Redesigning an antibody against a DUF5329 protein

The antibody Fv in this example covered a patch of helix rich in lysines and aromatic rings, an adjoining loop bearing a methionine, and a strand bearing an arginine. This surface belonged to a DUF5329 domain-containing protein from the gill symbiont of Solemya elarraichensis.

Target sequence: MEQVLKKAVNFSALIIVSSASAGLQPAEQEAIDHLLNFVSQTDCKINRNGSYHDGPEAVAHIQKKYDYFKDKIGSAEEFIDYSATKSAMSGKYYLVQCGQEEPGTTREWLLDELGNYRSRKN

Starting antibody: VH: EVQLLESGGDLIQPGGSLRLSCAASGVTLSKYYMSWVRQAPGKGLEWVSIILDSGSTYYADSVKGRFTISRDNSKNTLYLQMHSLRAEDTAVYYCARSEDVRGLDVWGKGTTVTVSS VL: DIVMTQSPSFLSASVGDRVTITCRASQGIGFLLAWYQQKPGKAPKLLIQAAGRLQSGVPSRFSGSGSGTEFTLTISSLQPEDFATYYCQQHASVPLTFGQGTKVEIK

In silico complex, binder last:
């Protein structure tokens, strides 16, 4: 009994750490989680400063920036702006290339998916 | 432990050339942004140059056309090639690590460049 | 170029004092601002990034605030080891400009 409770408490502490986006409304957190999953599973390539990255590499980078900005992000739109739009230092927009199509910006790509997600939730 | 160690600072005449090195351990340099920052005697910090993880480079106006930042990924080493050195380039030169949006979280100990007749 | 202006350039204070240093950017940088501490003969040390996020191992008496163009570094109760020069730096766009520095000395 006691050992099960100790493991449950440790498990609960881990859950608390993973939801560290304080001040963010639950619906916005769900939208952000959706966008992260959307990027992680993409077959498209993400271009940052001239270098191409697959979905897992792209989401790892976006997650690092999200963790940096987490205290400042109050919406899925702000998540996109701060974490997944451009290299701050160079000013170069991140691009997404799907198959042989013309590259677009990751900003527009994720805003389109956010709109799709919100339409399905309504 | 991440460590950065600069070397190659020397006394040199105006117009001379010098190459600084920054050897890294505990980190893969090509995954980070790397900067050179200098500090003239009794003066403040001055950002000099940066190389991004992509290999893109940027320079302070005071060194453009004279300095070249580069790295050798196989040696995990950052370089600053300096040409046409001036008295104003006299400083301690630091290499330092960052990522996009993040501050310089690891610094070397510095190497001293003195440009004097 | 984004010009970073610190004030004051020099500050004399006693152990236990509350110290405030300001940094102003010539244009908006959001909260992409770092603070560094430098002691004589040593490399700078990152104290704060994201205008207010303390680095691991930095004492809680240090705090930062601000966004846009105006930022502050506060030491709530100055300790003997805090006598140093402090620099702000914007990391929003190249060139990654520093402020001129603020030297904090014991009174």
């Amino acid at each position: 009994m006691e050992q099960v409770l100790k493991k449950a408490v440790n498990f609960s502490a881990l859950i608390i750490v993973s939801s560290a986006s304080a001040g963010l409304q639950p619906a916005e957190q769900e939208a952000i989680d959706h966008l992260l999953n959307f990027v992680s599973q993409t077959d498209c390539k993400i271009n940052r400063n001239g270098s191409y990255h697959d979905g897992p590499e792209a989401v790892a980078h976006i997650q690092k920036k999200y963790d940096y900005f987490k205290d400042k992000i109050g919406s899925a739109e702000e998540f996109i702006d701060y974490s997944a739009t451009k290299s701050a230092m160079s000013g170069k927009y991140y691009l997404v290339q799907c198959g042989q199509e013309e590259p677009g910006t990751t900003r527009e790509w994720l805003l389109d998916e956010l709109g799709n997600y919100r339409s399905r939730k309504n | 432990e991440v460590q950065l160690l600069e070397s190659g600072g020397d006394l040199i005449q105006p117009g001379g050339s010098l190459r600084l090195s920054c050897a890294a351990s505990g980190v893969t340099l090509s995954k980070y942004y790397m900067s050179w920052v200098r500090q003239a005697p009794g003066k403040g910090l001055e950002w000099v140059s940066i190389i991004l993880d992509s290999g893109s480079t940027y320079y302070a106006d005071s060194v453009k056309g004279r300095f070249t930042i580069s790295r050798d990924n196989s040696k995990n080493t950052l370089y600053l090639q300096m040409h046409s050195l001036r008295a104003e380039d006299t400083a301690v030169y630091y290499c330092a690590r960052s990522e996009d949006v993040r501050g310089l979280d690891v610094w070397g100990k510095g190497t001293t460049v003195t440009v004097s007749s | 170029d984004i010009v970073m202006t610190q004030s004051p350039s020099f500050l004399s204070a006693s152990v236990g004092d509350r110290v405030t240093i300001t940094c102003r950017a010539s244009q908006g940088i959001g909260f992409l601002l770092a603070w560094y501490q430098q002691k004589p003969g040593k490399a700078p040390k990152l104290l704060i990034q994201a205008a207010g996020r303390l680095q691991s191992g930095v004492p809680s008496r240090f705090s930062g605030s601000g966004s846009g163009t105006e930022f502050t570094l506060t030491i709530s109760s100055l300790q003997p080891e805090d006598f140093a020069t402090y620099y702000c730096q914007q990391h929003a766009s190249v060139p990654l400009t520093f402020g001129q520095g603020t030297k904090v000395e014991i009174k």

All structures, and all judgments of whether an edit strengthened, weakened or maintained binding, were computed rather than measured. H: and L: mark the antibody's heavy and light chains, numbered sequentially, and residues without a prefix belong to the target. Each step was made on the current lead, initially the starting antibody, and compared with it.

Step 1 made H:D53F in CDR-H2, where the aspartate formed a salt bridge with R48. The variant ranked far lower and could not be placed reliably on the target. Phenylalanine has no charge to offer an arginine, which probably contributed.

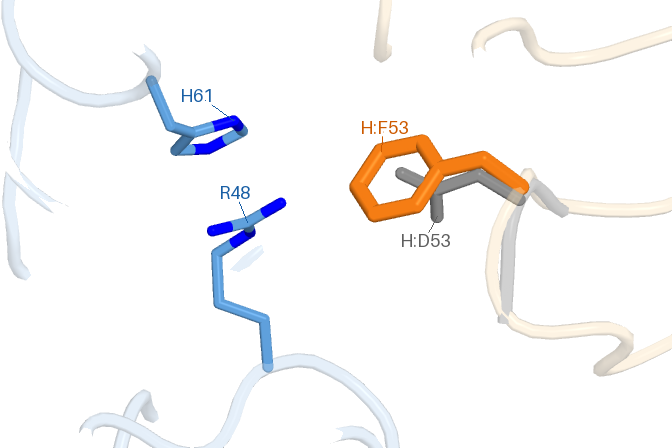
H:D53F overlaid on the earlier pose near target R48 and H61, with the old side chain gray, the new one orange and target residues blue. Each close-up shows one of several predicted models, with close polar atoms joined by dashes; the text counts only contacts that most of the models share.

Step 2, H:Y33D, replaced a CDR-H1 tyrosine that hydrogen-bonded to S87 and lay against M89. Predicted binding was far worse, and no dependable pose emerged. A short, charged side chain was presumably a poor cover for methionine.

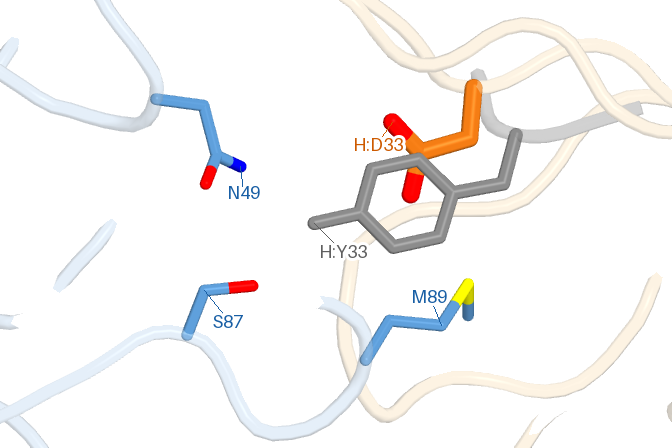
H:Y33D beside target N49, S87 and M89.

In step 3, H:E99G changed a CDR-H3 glutamate that paired with K64. It ranked lower, with an uncertain pose. Glycine cannot form that salt bridge and may also have loosened the loop.

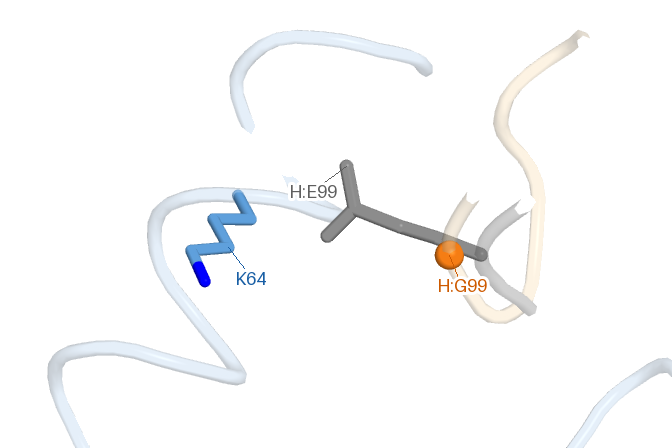
H:E99G beside target K64.

Step 4 combined H:D53F+L:R53H. The aspartate paired with R48, while the CDR-L2 arginine paired with D71, rested on Y68 and hydrogen-bonded to its backbone. The combination was predicted to destabilize the complex greatly, and its geometry was unresolved. H:D53F alone had already cost heavily, so the histidine's effect could not be read.

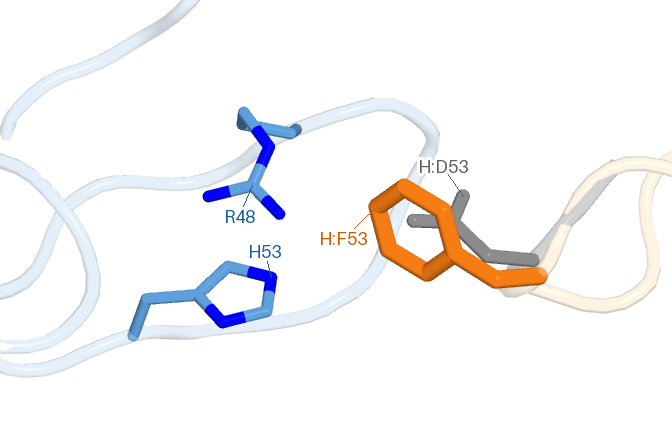
H:D53F overlaid on the earlier pose near target R48 and H53.

Step 5 made L:V94L in CDR-L3, where valine touched M89 and shared a backbone-to-backbone hydrogen bond with it. The variant ranked far higher and became the current lead. Leucine kept both interactions, while H:Y58 lost its packing against S90. The longer side chain may have fitted the methionine more closely, although the contacts alone did not explain so large a gain.

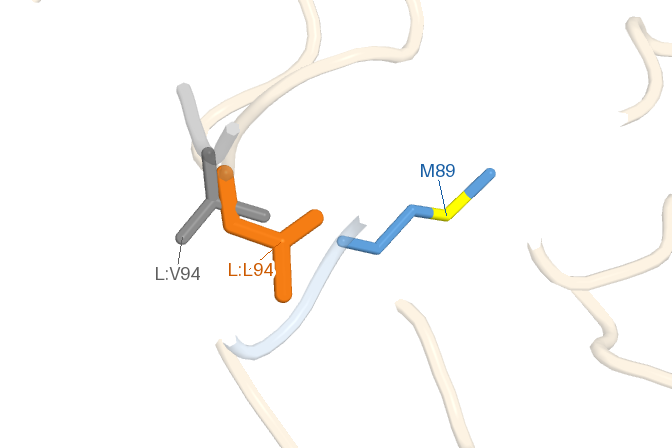
L:V94L beside target M89.

Step 6, L:A50I, enlarged a CDR-L2 alanine that sat against Y68 and hydrogen-bonded to it through the backbone. It was predicted to bind worse. Isoleucine reached both Y68 and F69 but lost the hydrogen bond, and L:L32 and L:R53 stopped packing against Y68. Despite new contacts elsewhere, the bulk seemed to disturb the fit around that ring.

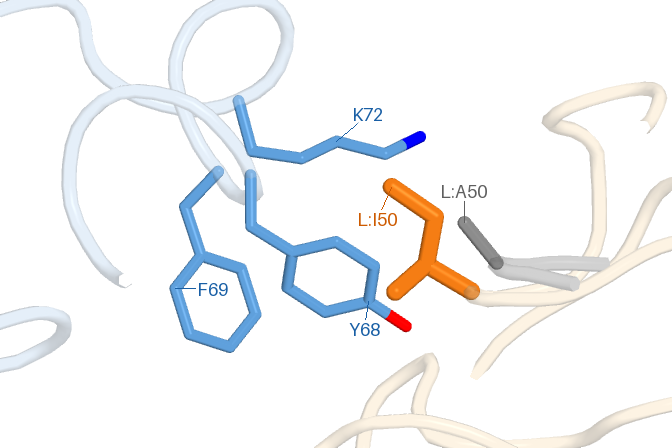
L:A50I beside target Y68, F69 and K72.

In step 7, H:V101L lengthened a CDR-H3 valine nestled among K65, Y68 and F69, with a backbone hydrogen bond to Y68. The design ranked far lower and had no trustworthy pose. This site probably lacked room for leucine.

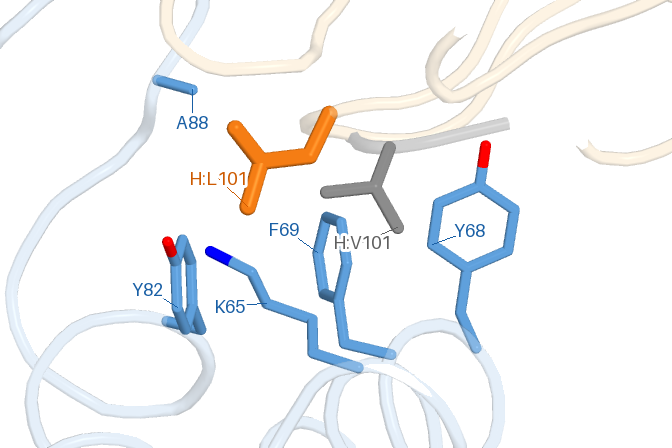
H:V101L among target K65, Y68, F69, Y82 and A88.

Step 8 made H:Y58P at a CDR-H2 tyrosine that now only grazed S90 and K92. A large destabilization was predicted. Proline made no lasting target contact, and H:S56 lost its hydrogen bond to the N49 backbone. Proline's constrained backbone may have distorted the neighboring loop.

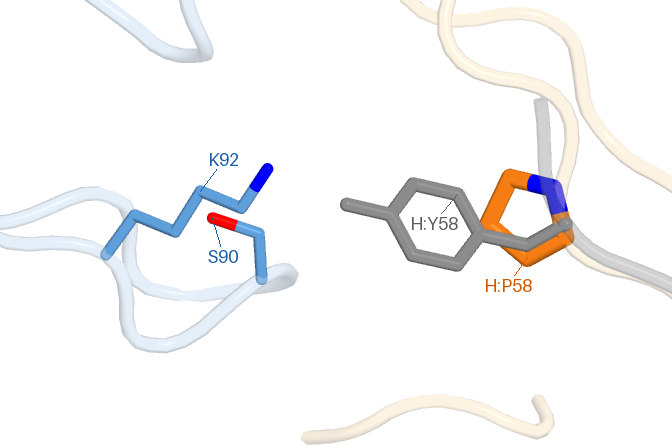
H:Y58P beside target S90 and K92.

Step 9, H:D53W+H:S98A, changed the partner of R48 and a CDR-H3 serine that brushed M89. It was predicted to bind far worse, and its placement was uncertain. Loss of the salt bridge was again a plausible cause, though neither edit was tested alone.

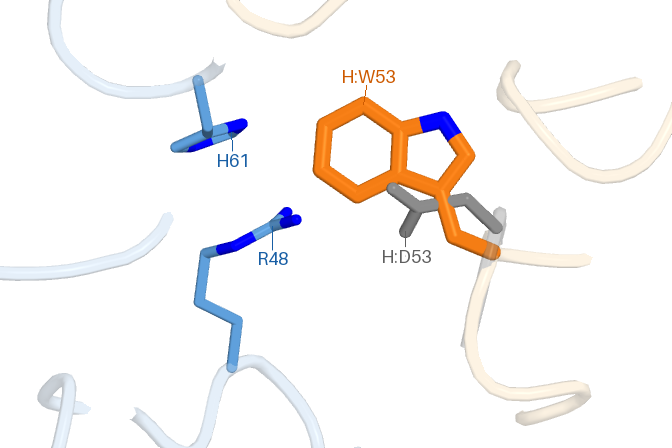
H:D53W overlaid on the earlier pose near target R48 and H61.

In step 10, H:R102I replaced a CDR-H3 arginine lying against Y68. The ranking was essentially unchanged, and the current lead was retained. Isoleucine only skimmed Y68 and M89, suggesting that the arginine's packing contributed little.

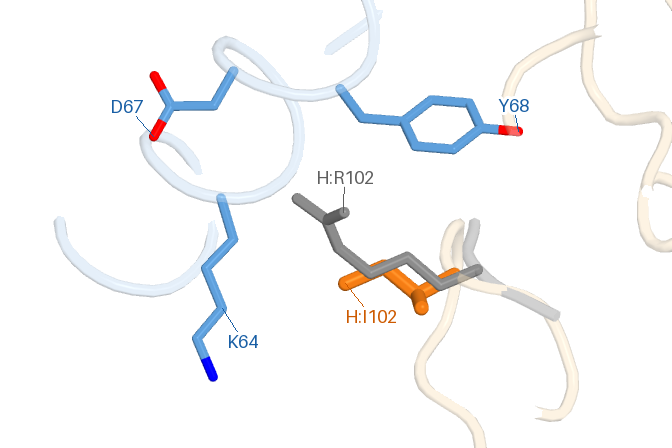
H:R102I beside target K64, D67 and Y68.

Step 11, H:Y33W+L:L94I, altered two residues that leaned on M89, the leucine also bonding to it backbone to backbone. The variant ranked far lower. These contacts survived and L:H91 gained packing against M89, so they offered no clear explanation.

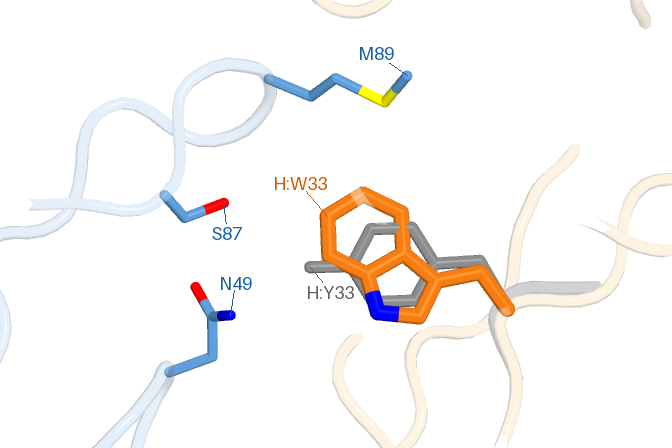
H:Y33W, from the paired edit, beside target N49, S87 and M89.

Step 12 applied H:Y33W alone to the tyrosine covering M89. Predicted binding was again far worse. Tryptophan still touched M89, as did L:H91. This edit was therefore sufficient for a large loss, perhaps through its bulk or the missing hydroxyl, while the effect of L:L94I remained unknown.

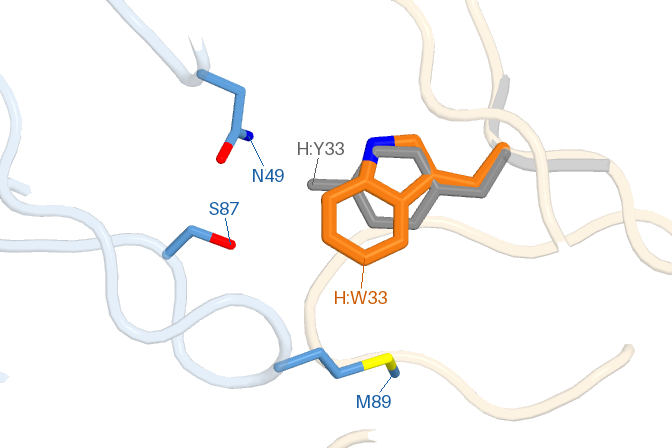
H:Y33W beside target N49, S87 and M89.

Step 13 made L:G30D+L:F31W in CDR-L1. The glycine had no consistent target contact, while the phenylalanine lay against K72 and made a backbone hydrogen bond to Y68. The pair was predicted to stabilize the complex and joined L:V94L in the current lead. Tryptophan kept those contacts and added F69 and Y82, aspartate grazed Y82, and H:V101 lost its hydrogen bond to Y68. Broader packing or a negative charge near K72 could each have helped.

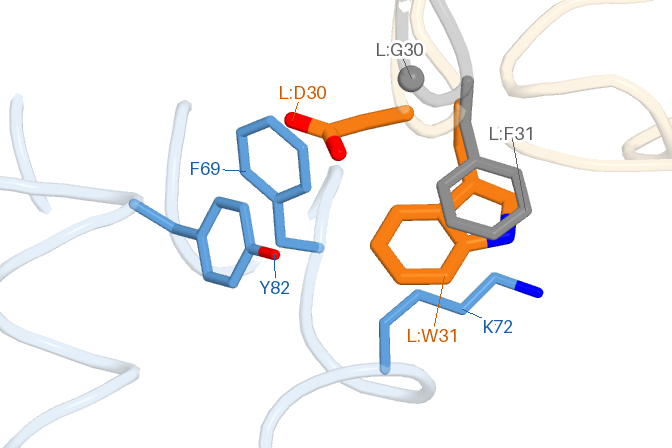
L:G30D+L:F31W beside target F69, K72 and Y82.

In step 14, L:H91N replaced a CDR-L3 histidine resting on Y68. It ranked lower. Asparagine only brushed M89, L:L32 lost its packing against Y68, and L:W31 lost its hydrogen bond to that tyrosine, although H:V101 regained its own. The histidine ring probably helped seat Y68.

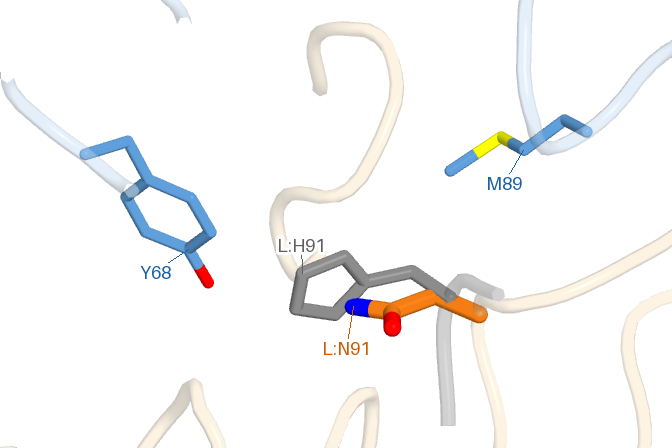
L:H91N beside target Y68 and M89.

Step 15, L:W31I, exchanged the tryptophan that touched F69, K72 and Y82 and bonded to Y68 through its backbone. The variant was predicted to bind better and became the current lead. Isoleucine kept the bond and packed against Y68, F69 and K72. L:D30 now formed a salt bridge with K72 and a hydrogen bond to Y82, and H:V101 recovered its bond to Y68. The smaller side chain may have let the aspartate approach, outweighing the loss of the L:R53 salt bridge with D71 and the H:R102 bond to the K64 backbone.

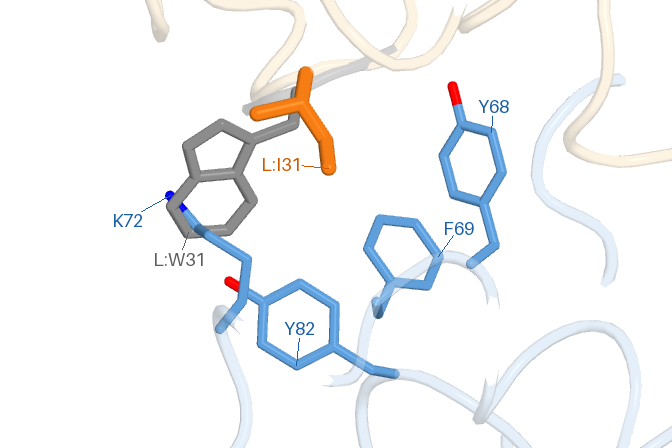
L:W31I beside target Y68, F69, K72 and Y82.

Step 16 made H:D100A in CDR-H3. The aspartate paired with K65, packed against S87 and A88, and hydrogen-bonded to S87 and the backbones of A88 and M89. The variant ranked far lower and yielded no reliable pose. Alanine lacks the carboxylate, which likely anchored the antibody to helix and loop at once.

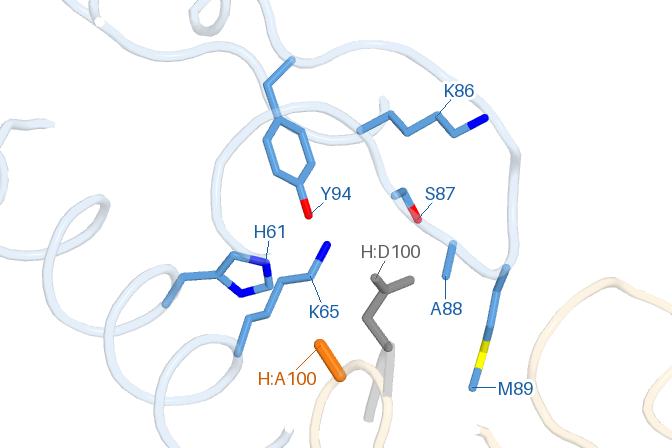
H:D100A among target H61, K65, K86, S87, A88, M89 and Y94.

The best design came from step 15. It carried L:G30D+L:F31I+L:V94L relative to the start, ranked far higher than that antibody, and had a confidently predicted interface.

Final antibody: VH: EVQLLESGGDLIQPGGSLRLSCAASGVTLSKYYMSWVRQAPGKGLEWVSIILDSGSTYYADSVKGRFTISRDNSKNTLYLQMHSLRAEDTAVYYCARSEDVRGLDVWGKGTTVTVSS VL: DIVMTQSPSFLSASVGDRVTITCRASQGIDILLAWYQQKPGKAPKLLIQAAGRLQSGVPSRFSGSGSGTEFTLTISSLQPEDFATYYCQQHASLPLTFGQGTKVEIK

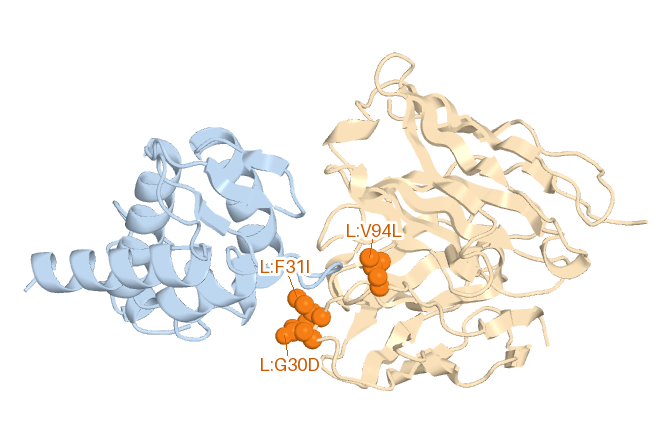
The final complex, with the target pale blue, the antibody pale orange and side chains that differ from the start as orange spheres.

Against this target, the predictions favored acidic side chains facing the basic ones: H:D53 at R48, H:E99 at K64, H:D100 at K65 and the S87 to M89 loop, and probably L:D30 at K72, though it was never tested alone. They also favored closely fitted packing, with tyrosine at H:33 and leucine at L:94 around M89, and valine at H:101, isoleucine at L:31, alanine at L:50 and histidine at L:91 in the region of Y68 and F69. H:102 tolerated isoleucine. The predictions disfavored removing the heavy-chain acids, placing proline at H:58 or aspartate at H:33, and enlarging H:33, H:101 or L:50.